The target is a DUF503 domain-containing protein from a Gemmatimonadota bacterium.

Target sequence: MTAMVVTVSTWELSMPGSRSLKEKRAVLRSLKDRLGRMNVSVAESGLHDVRNRGRITVAFLAAHAAQADSILMSVDRLIAGARGAVVVDSSSERF

Starting binder: MTEIEIKKAIVAPFELALRVLQVKLDKEGGGRNAREIRKAMKTLEDMKATIEGEIAELEAAAQ

Folding the sequences together gives this model.
Amino acid sequence: MTAMVVTVSTWELSMPGSRSLKEKRAVLRSLKDRLGRMNVSVAESGLHDVRNRGRITVAFLAAHAAQADSILMSVDRLIAGARGAVVVDSSSERF
Amino acid sequence: MTEIEIKKAIVAPFELALRVLQVKLDKEGGGRNAREIRKAMKTLEDMKATIEGEIAELEAAAQ
């Protein structure tokens, strides 16, 4: 239990095709639903009032660093492949 | 298994992660590492609260 690794990673997204907060919310909801199926925790973490930008944070537990790397790679690929959004920045911390 | 039951099961891993982070924080004497661990703990607390709010909404709708 105490040997587990906690990863917290954040992505800033641009959604250039979104012309309203409603369109932005639809793009982010789809992404959050897909991330939720990966047994990671996901929430919007900023830029709530910016029409075509968003910030998403993902957190998860792993038994060790190699597993954390594998999970993070899968999360990163899912976010990078999301239709309607482009990653403009990202950061990751491991504890 | 209902949606409520699934979400309640998801909350337990957040509590475990917070306990892991607390153990790691206890080993730090302060400084940048301690600040980053506290920031991560705040992030997890906020995410857990979001799920707990969703559970509460679902329970109210089931009344």

However plausible they look, the structures and binding effects described here are all computed predictions, not measurements.

## Trial 1: L21→M

L21→M is predicted to impair binding, so the starting binder remains the template, meaning the best design so far and the basis for the next mutation. L21, in the binder's first helix, rests against target strand residues V6 and F95. With methionine there is no reliable bound structure to inspect. Possibly a flexible, unbranched chain fits this hydrophobic patch less snugly than leucine.

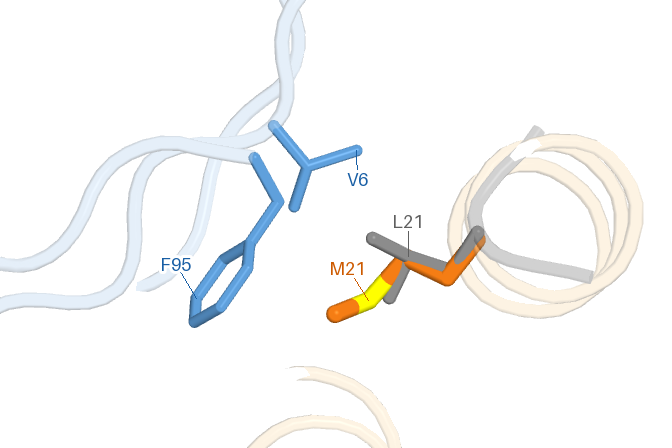
L21→M beside target V6 and F95, with the old side chain in gray, the new one in orange and target residues in blue. The close-ups each come from a single predicted structure, whose polar contacts are dashed; the description keeps to bonds found in a majority of the models.

## Trial 2: V20→R

V20→R scores below the template and is dropped. The valine, also in helix 1, lies against target V6, whereas the arginine variant cannot be placed on the target with confidence. A long, charged side chain is probably a poor substitute in a small nonpolar contact.

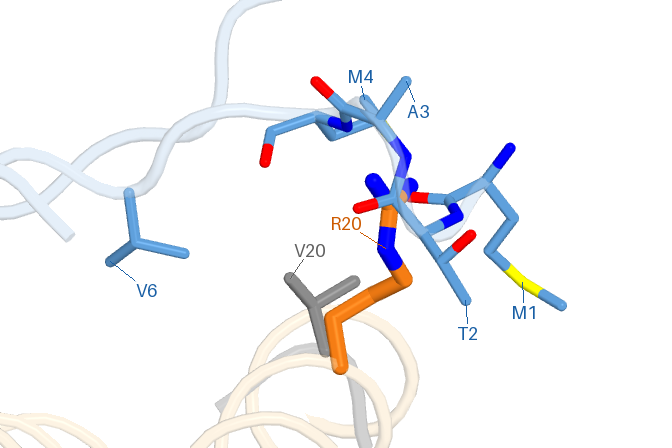
V20→R laid onto the template's pose, near target M1, T2, A3, M4 and V6.

## Trial 3: T43→K

With T43→K, in helix 2, the binder is predicted to bind worse, and the template stays. The threonine only grazes target V8 and T57. The lysine variant's binding pose is uncertain, so contacts cannot explain the loss, though there may be little tolerance for length or charge beside these strands.

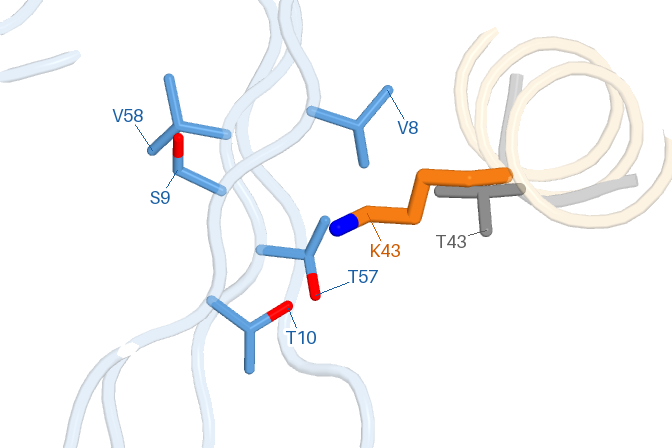
T43→K superimposed on the template's pose, with target V8, S9, T10, T57 and V58.

## Trial 4: E36→R

E36→R is predicted to improve binding and is carried forward. The glutamate in helix 2 puts a negative charge close to target E93. Arginine turns that pairing into a salt bridge, hydrogen-bonds to the backbone of target R94 and leans on target F95. Elsewhere, binder V20 picks up target M4, while binder I37 loses target F95. Replacing repulsion with attraction is the likeliest source of the gain.

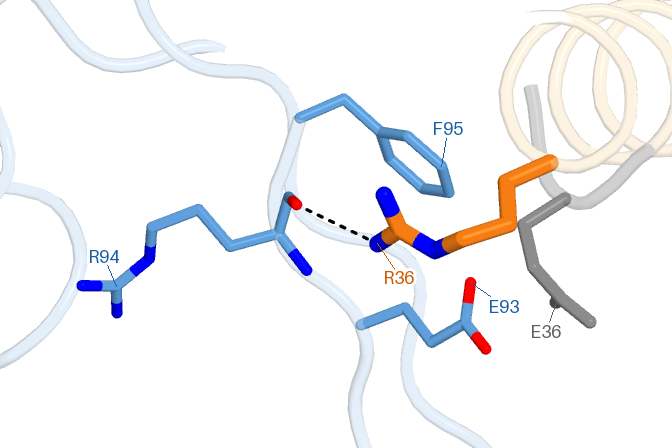
E36→R with target E93, R94 and F95.

## Trial 5: P13→Q

The P13→Q variant scores above the template and replaces it. Proline at this helix 1 position has no lasting contact with the target, while glutamine reaches target loop residue N39. Glutamine also supplies the backbone NH that proline lacks, so the benefit could come from a more regular helix as well as from the new contact.

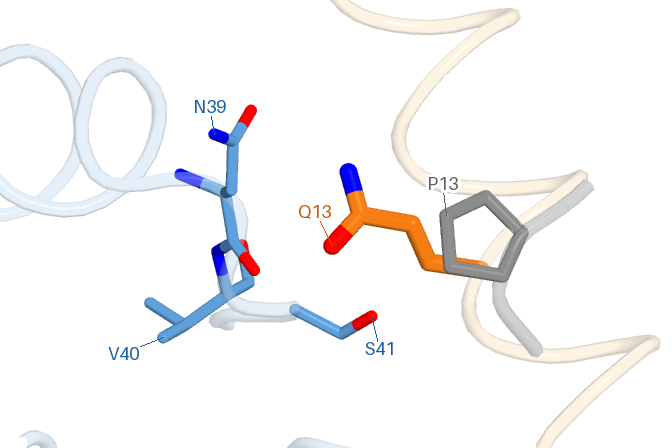
P13→Q next to target N39, V40 and S41.

## Trial 6: I6→V

I6→V leaves predicted binding about the same, and the template keeps isoleucine. Early in helix 1, I6 just brushes R37 on the target's helix, and the shorter valine makes no consistent contact. So marginal an interaction apparently contributes little in this template.

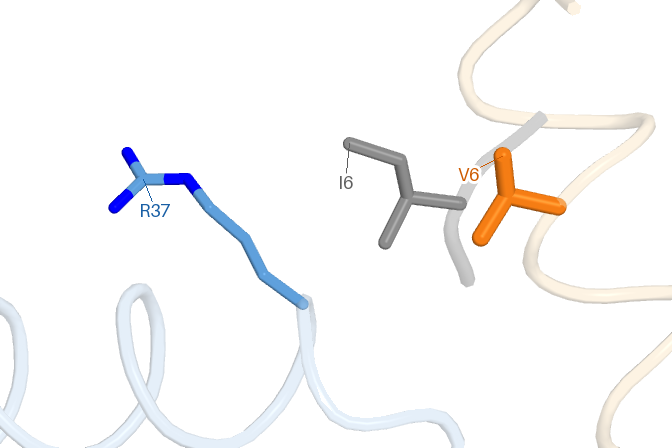
I6→V alongside target R37.

## Trial 7: Q13→K

Q13→K scores about level with the template, so glutamine stays. The mutation trades packing against target N39 for a hydrogen bond to the backbone of target M38. Both side chains are long and can donate hydrogen bonds, which may make them comparable partners for this loop.

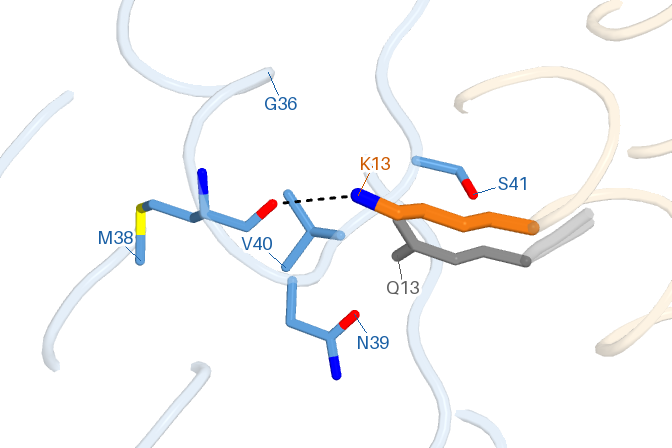
Q13→K among target G36, M38, N39, V40 and S41.

## Trial 8: I10→Q

With I10→Q, the binder is predicted to bind far better, and this becomes the template. The isoleucine in helix 1 simply sits against target S41. Glutamine keeps that packing and adds both a backbone hydrogen bond to S41 and a hydrogen bond to the backbone of target V42. Binder I6 now settles against target G36 and R37, although binder E3 comes near the like-charged target D33.

A reasonable reading is that this target strand offers polar groups that a hydrocarbon side chain cannot satisfy, and that engaging them seats the start of helix 1.

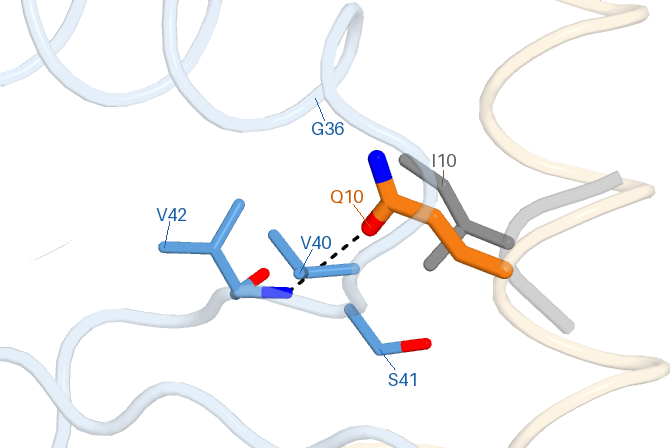
I10→Q with target G36, V40, S41 and V42.

## Trial 9: Q13→F

Q13→F is predicted to impair binding and is not kept. In the current template, binder Q13 hydrogen-bonds to target S41 and the backbone of target L61, and lies against target F60. Phenylalanine only skims target N39 and S41. The bond from binder Q10 to target V42 also disappears, as does the contact of binder A17 with target V6. Given that lysine roughly matches glutamine in the earlier template, this site seems to prefer a flexible hydrogen-bond donor.

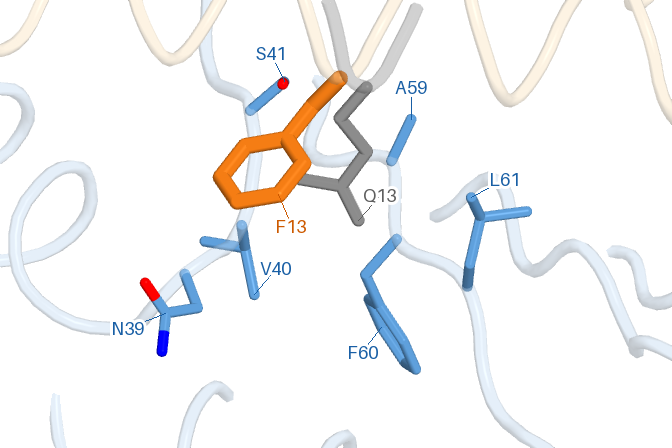
Q13→F near target N39, V40, S41, A59, F60 and L61.

## Trial 10: K24→W

K24→W scores below the template, which retains lysine. K24 does double duty in helix 1, lying against target F95 and hydrogen-bonding to the backbone of target T2 and M4. Tryptophan preserves only the F95 contact. Binder V20 also loses target M1, and binder Q10 loses its bond to target V42. The rigid ring presumably cannot reproduce lysine's reach toward the target's N-terminal backbone.

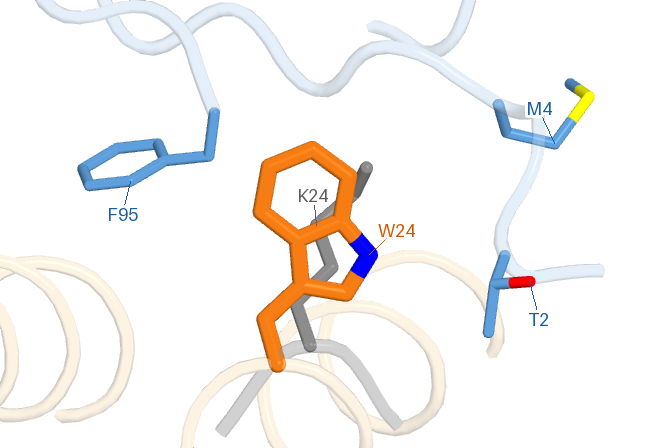
K24→W beside target T2, M4 and F95.

## Trial 11: M47→F

The M47→F variant is predicted to bind far worse and is set aside. From helix 2, methionine spreads over target strand residues V42, A43, T57 and V58. Phenylalanine keeps A43 and T57 and reaches target S45, but gives up V42 and V58. Helix 1 is affected too: binder I6 leaves target G36 and R37, and binder Q10 no longer bonds to V42. Methionine can probably bend to fit a surface where a stiff ring shifts the binder.

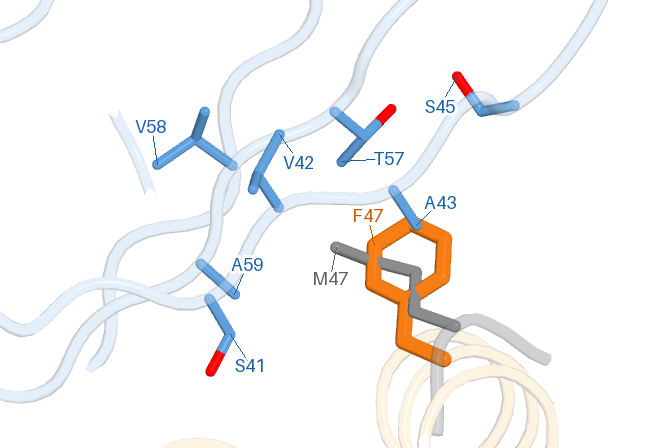
M47→F against target S41, V42, A43, S45, T57, V58 and A59.

## Trial 12: L21→Y

L21→Y scores far below the template, so leucine stays. Tyrosine touches target V6 and F95 just as leucine does, and the local contacts alone do not explain the drop. The losses lie further along helix 1, where binder I6 parts from target R37, and binder Q10 and Q13 lose their hydrogen bonds to target V42 and S41, respectively. Together with the methionine result, this suggests that leucine's particular shape matters for positioning the helix.

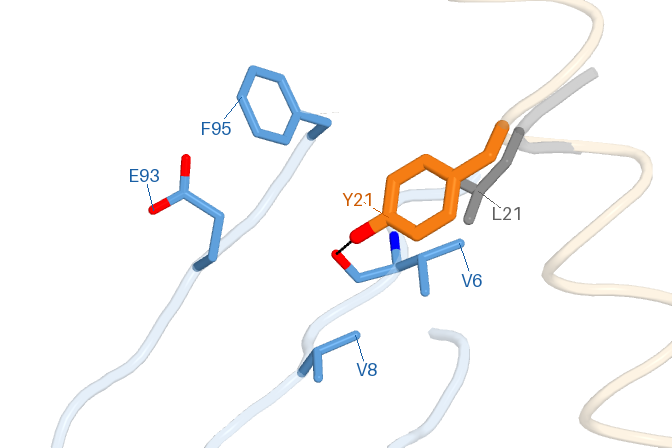
L21→Y with target V6, V8, E93 and F95.

## Trial 13: Q10→T

Q10→T is predicted to impair binding severely, and the template is unchanged. Threonine still touches target S41, but the hydrogen bonds to target S41 and V42 are gone, along with binder I6's packing against target G36 and R37. Relief of the repulsion between binder E3 and target D33 does not compensate. The contacts resemble those with isoleucine, suggesting that polarity is not enough without glutamine's reach.

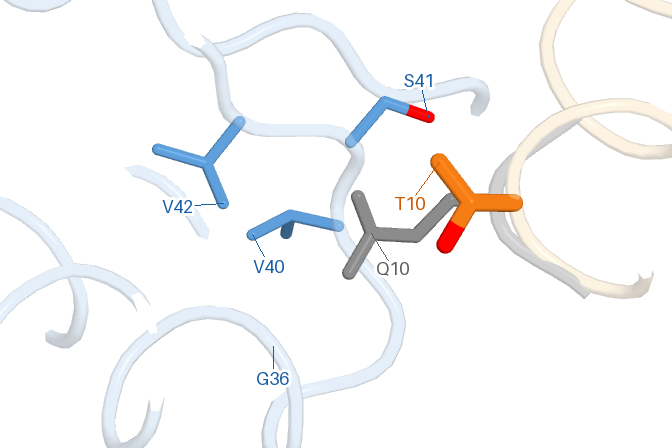
Q10→T near target G36, V40, S41 and V42.

## Trial 14: R19→P

R19→P scores above the template and is carried forward. The helix 1 arginine makes only glancing contact with target M1, and proline has no persistent partner. Binder M47 gains target A59 and binder E3 is no longer close to target D33, while binder L16 and A17 lose target L61.

These mixed changes give no clear explanation. Proline usually disrupts a helix, and here it might bend it into a slightly different fit, but that is conjecture.

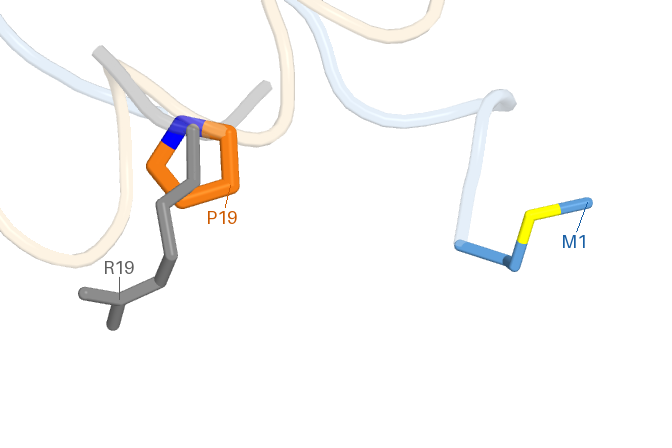
R19→P alongside target M1.

## Trial 15: V23→S

Predicted binding is essentially unchanged by V23→S, and valine is retained. Neither side chain at this helix 1 position stays in touch with the target, which probably explains why swapping a nonpolar group for a small polar one matters so little.

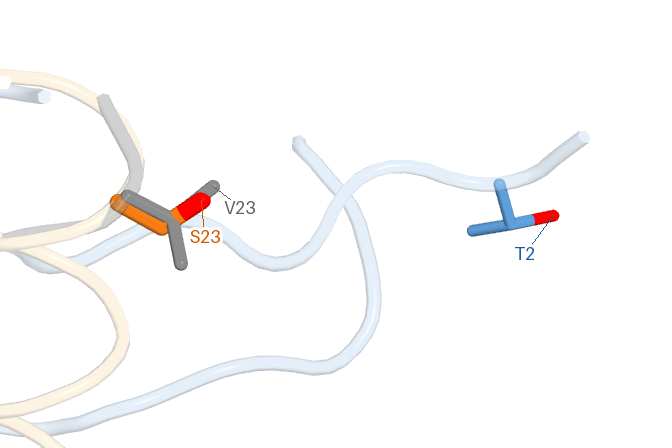
V23→S with target T2.

## Trial 16: A40→I

With A40→I, the binder is predicted to bind far worse, so alanine stays. A40 in helix 2 sits against target F95. Isoleucine keeps that contact and adds target V8, while binder A17 regains target L61. However, binder R36 and Q13 lose their hydrogen bonds to the backbone of target R94 and N39, respectively. Binder V20 also leaves target L61, and binder E3 again approaches target D33. The extra bulk likely acts as a wedge, adding local packing at the expense of the wider fit.

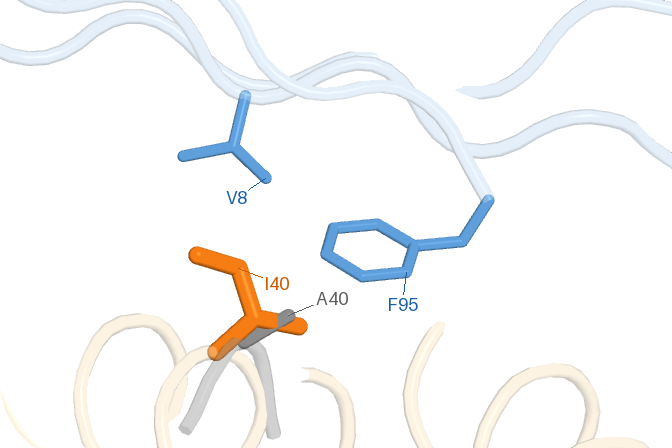
A40→I beside target V8 and F95.

## The best design and what the target wants

The best design overall carries I10→Q/P13→Q/R19→P/E36→R. It is predicted to bind far better than the starting binder, with a confidently modelled interface.

Final binder: MTEIEIKKAQVAQFELALPVLQVKLDKEGGGRNARRIRKAMKTLEDMKATIEGEIAELEAAAQ

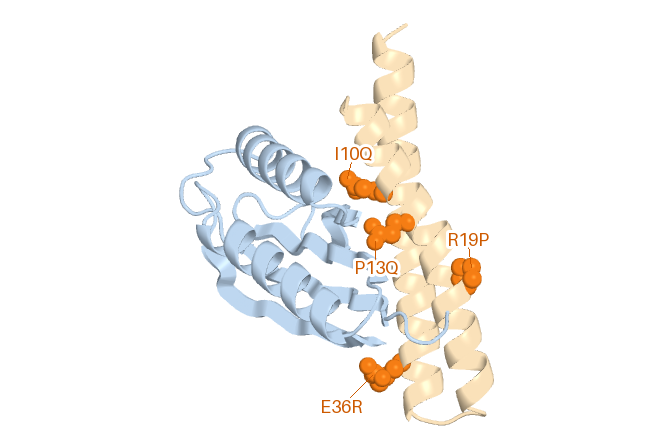
The whole final complex, with the target in pale blue, the binder in pale orange and the side chains of I10→Q/P13→Q/R19→P/E36→R as orange spheres.

The predictions favor closely fitting nonpolar side chains over the target's strands. Binder V20 and L21 cover target V6, binder L21, I37 and A40 gather around target F95, and the flexible binder M47 spans target V42, A43 and T57 to A59. Of these, I37 is untested, as are the contacts of binder L44, T50 and E54 with target A59, A43 and K32, respectively.

Around that core, they favor long polar side chains that can reach the target's backbone. Glutamine at binder position 10, engaging target S41 and V42, brings the largest predicted gain, and several lower-scoring variants lose its V42 bond. Binder position 13 suits glutamine, with lysine comparable where tried. Binder K24 serves the target's N-terminal backbone, and binder R36 complements target E93. Proline at binder position 19 is favored here, but offers no general rule for helices.

On the binder, the predictions argue against aromatic rings at 13, 21, 24 and 47, methionine at 21, extra bulk at 40, long positive side chains at 20 and 43, β-branched residues at 10, and a negative charge at 36.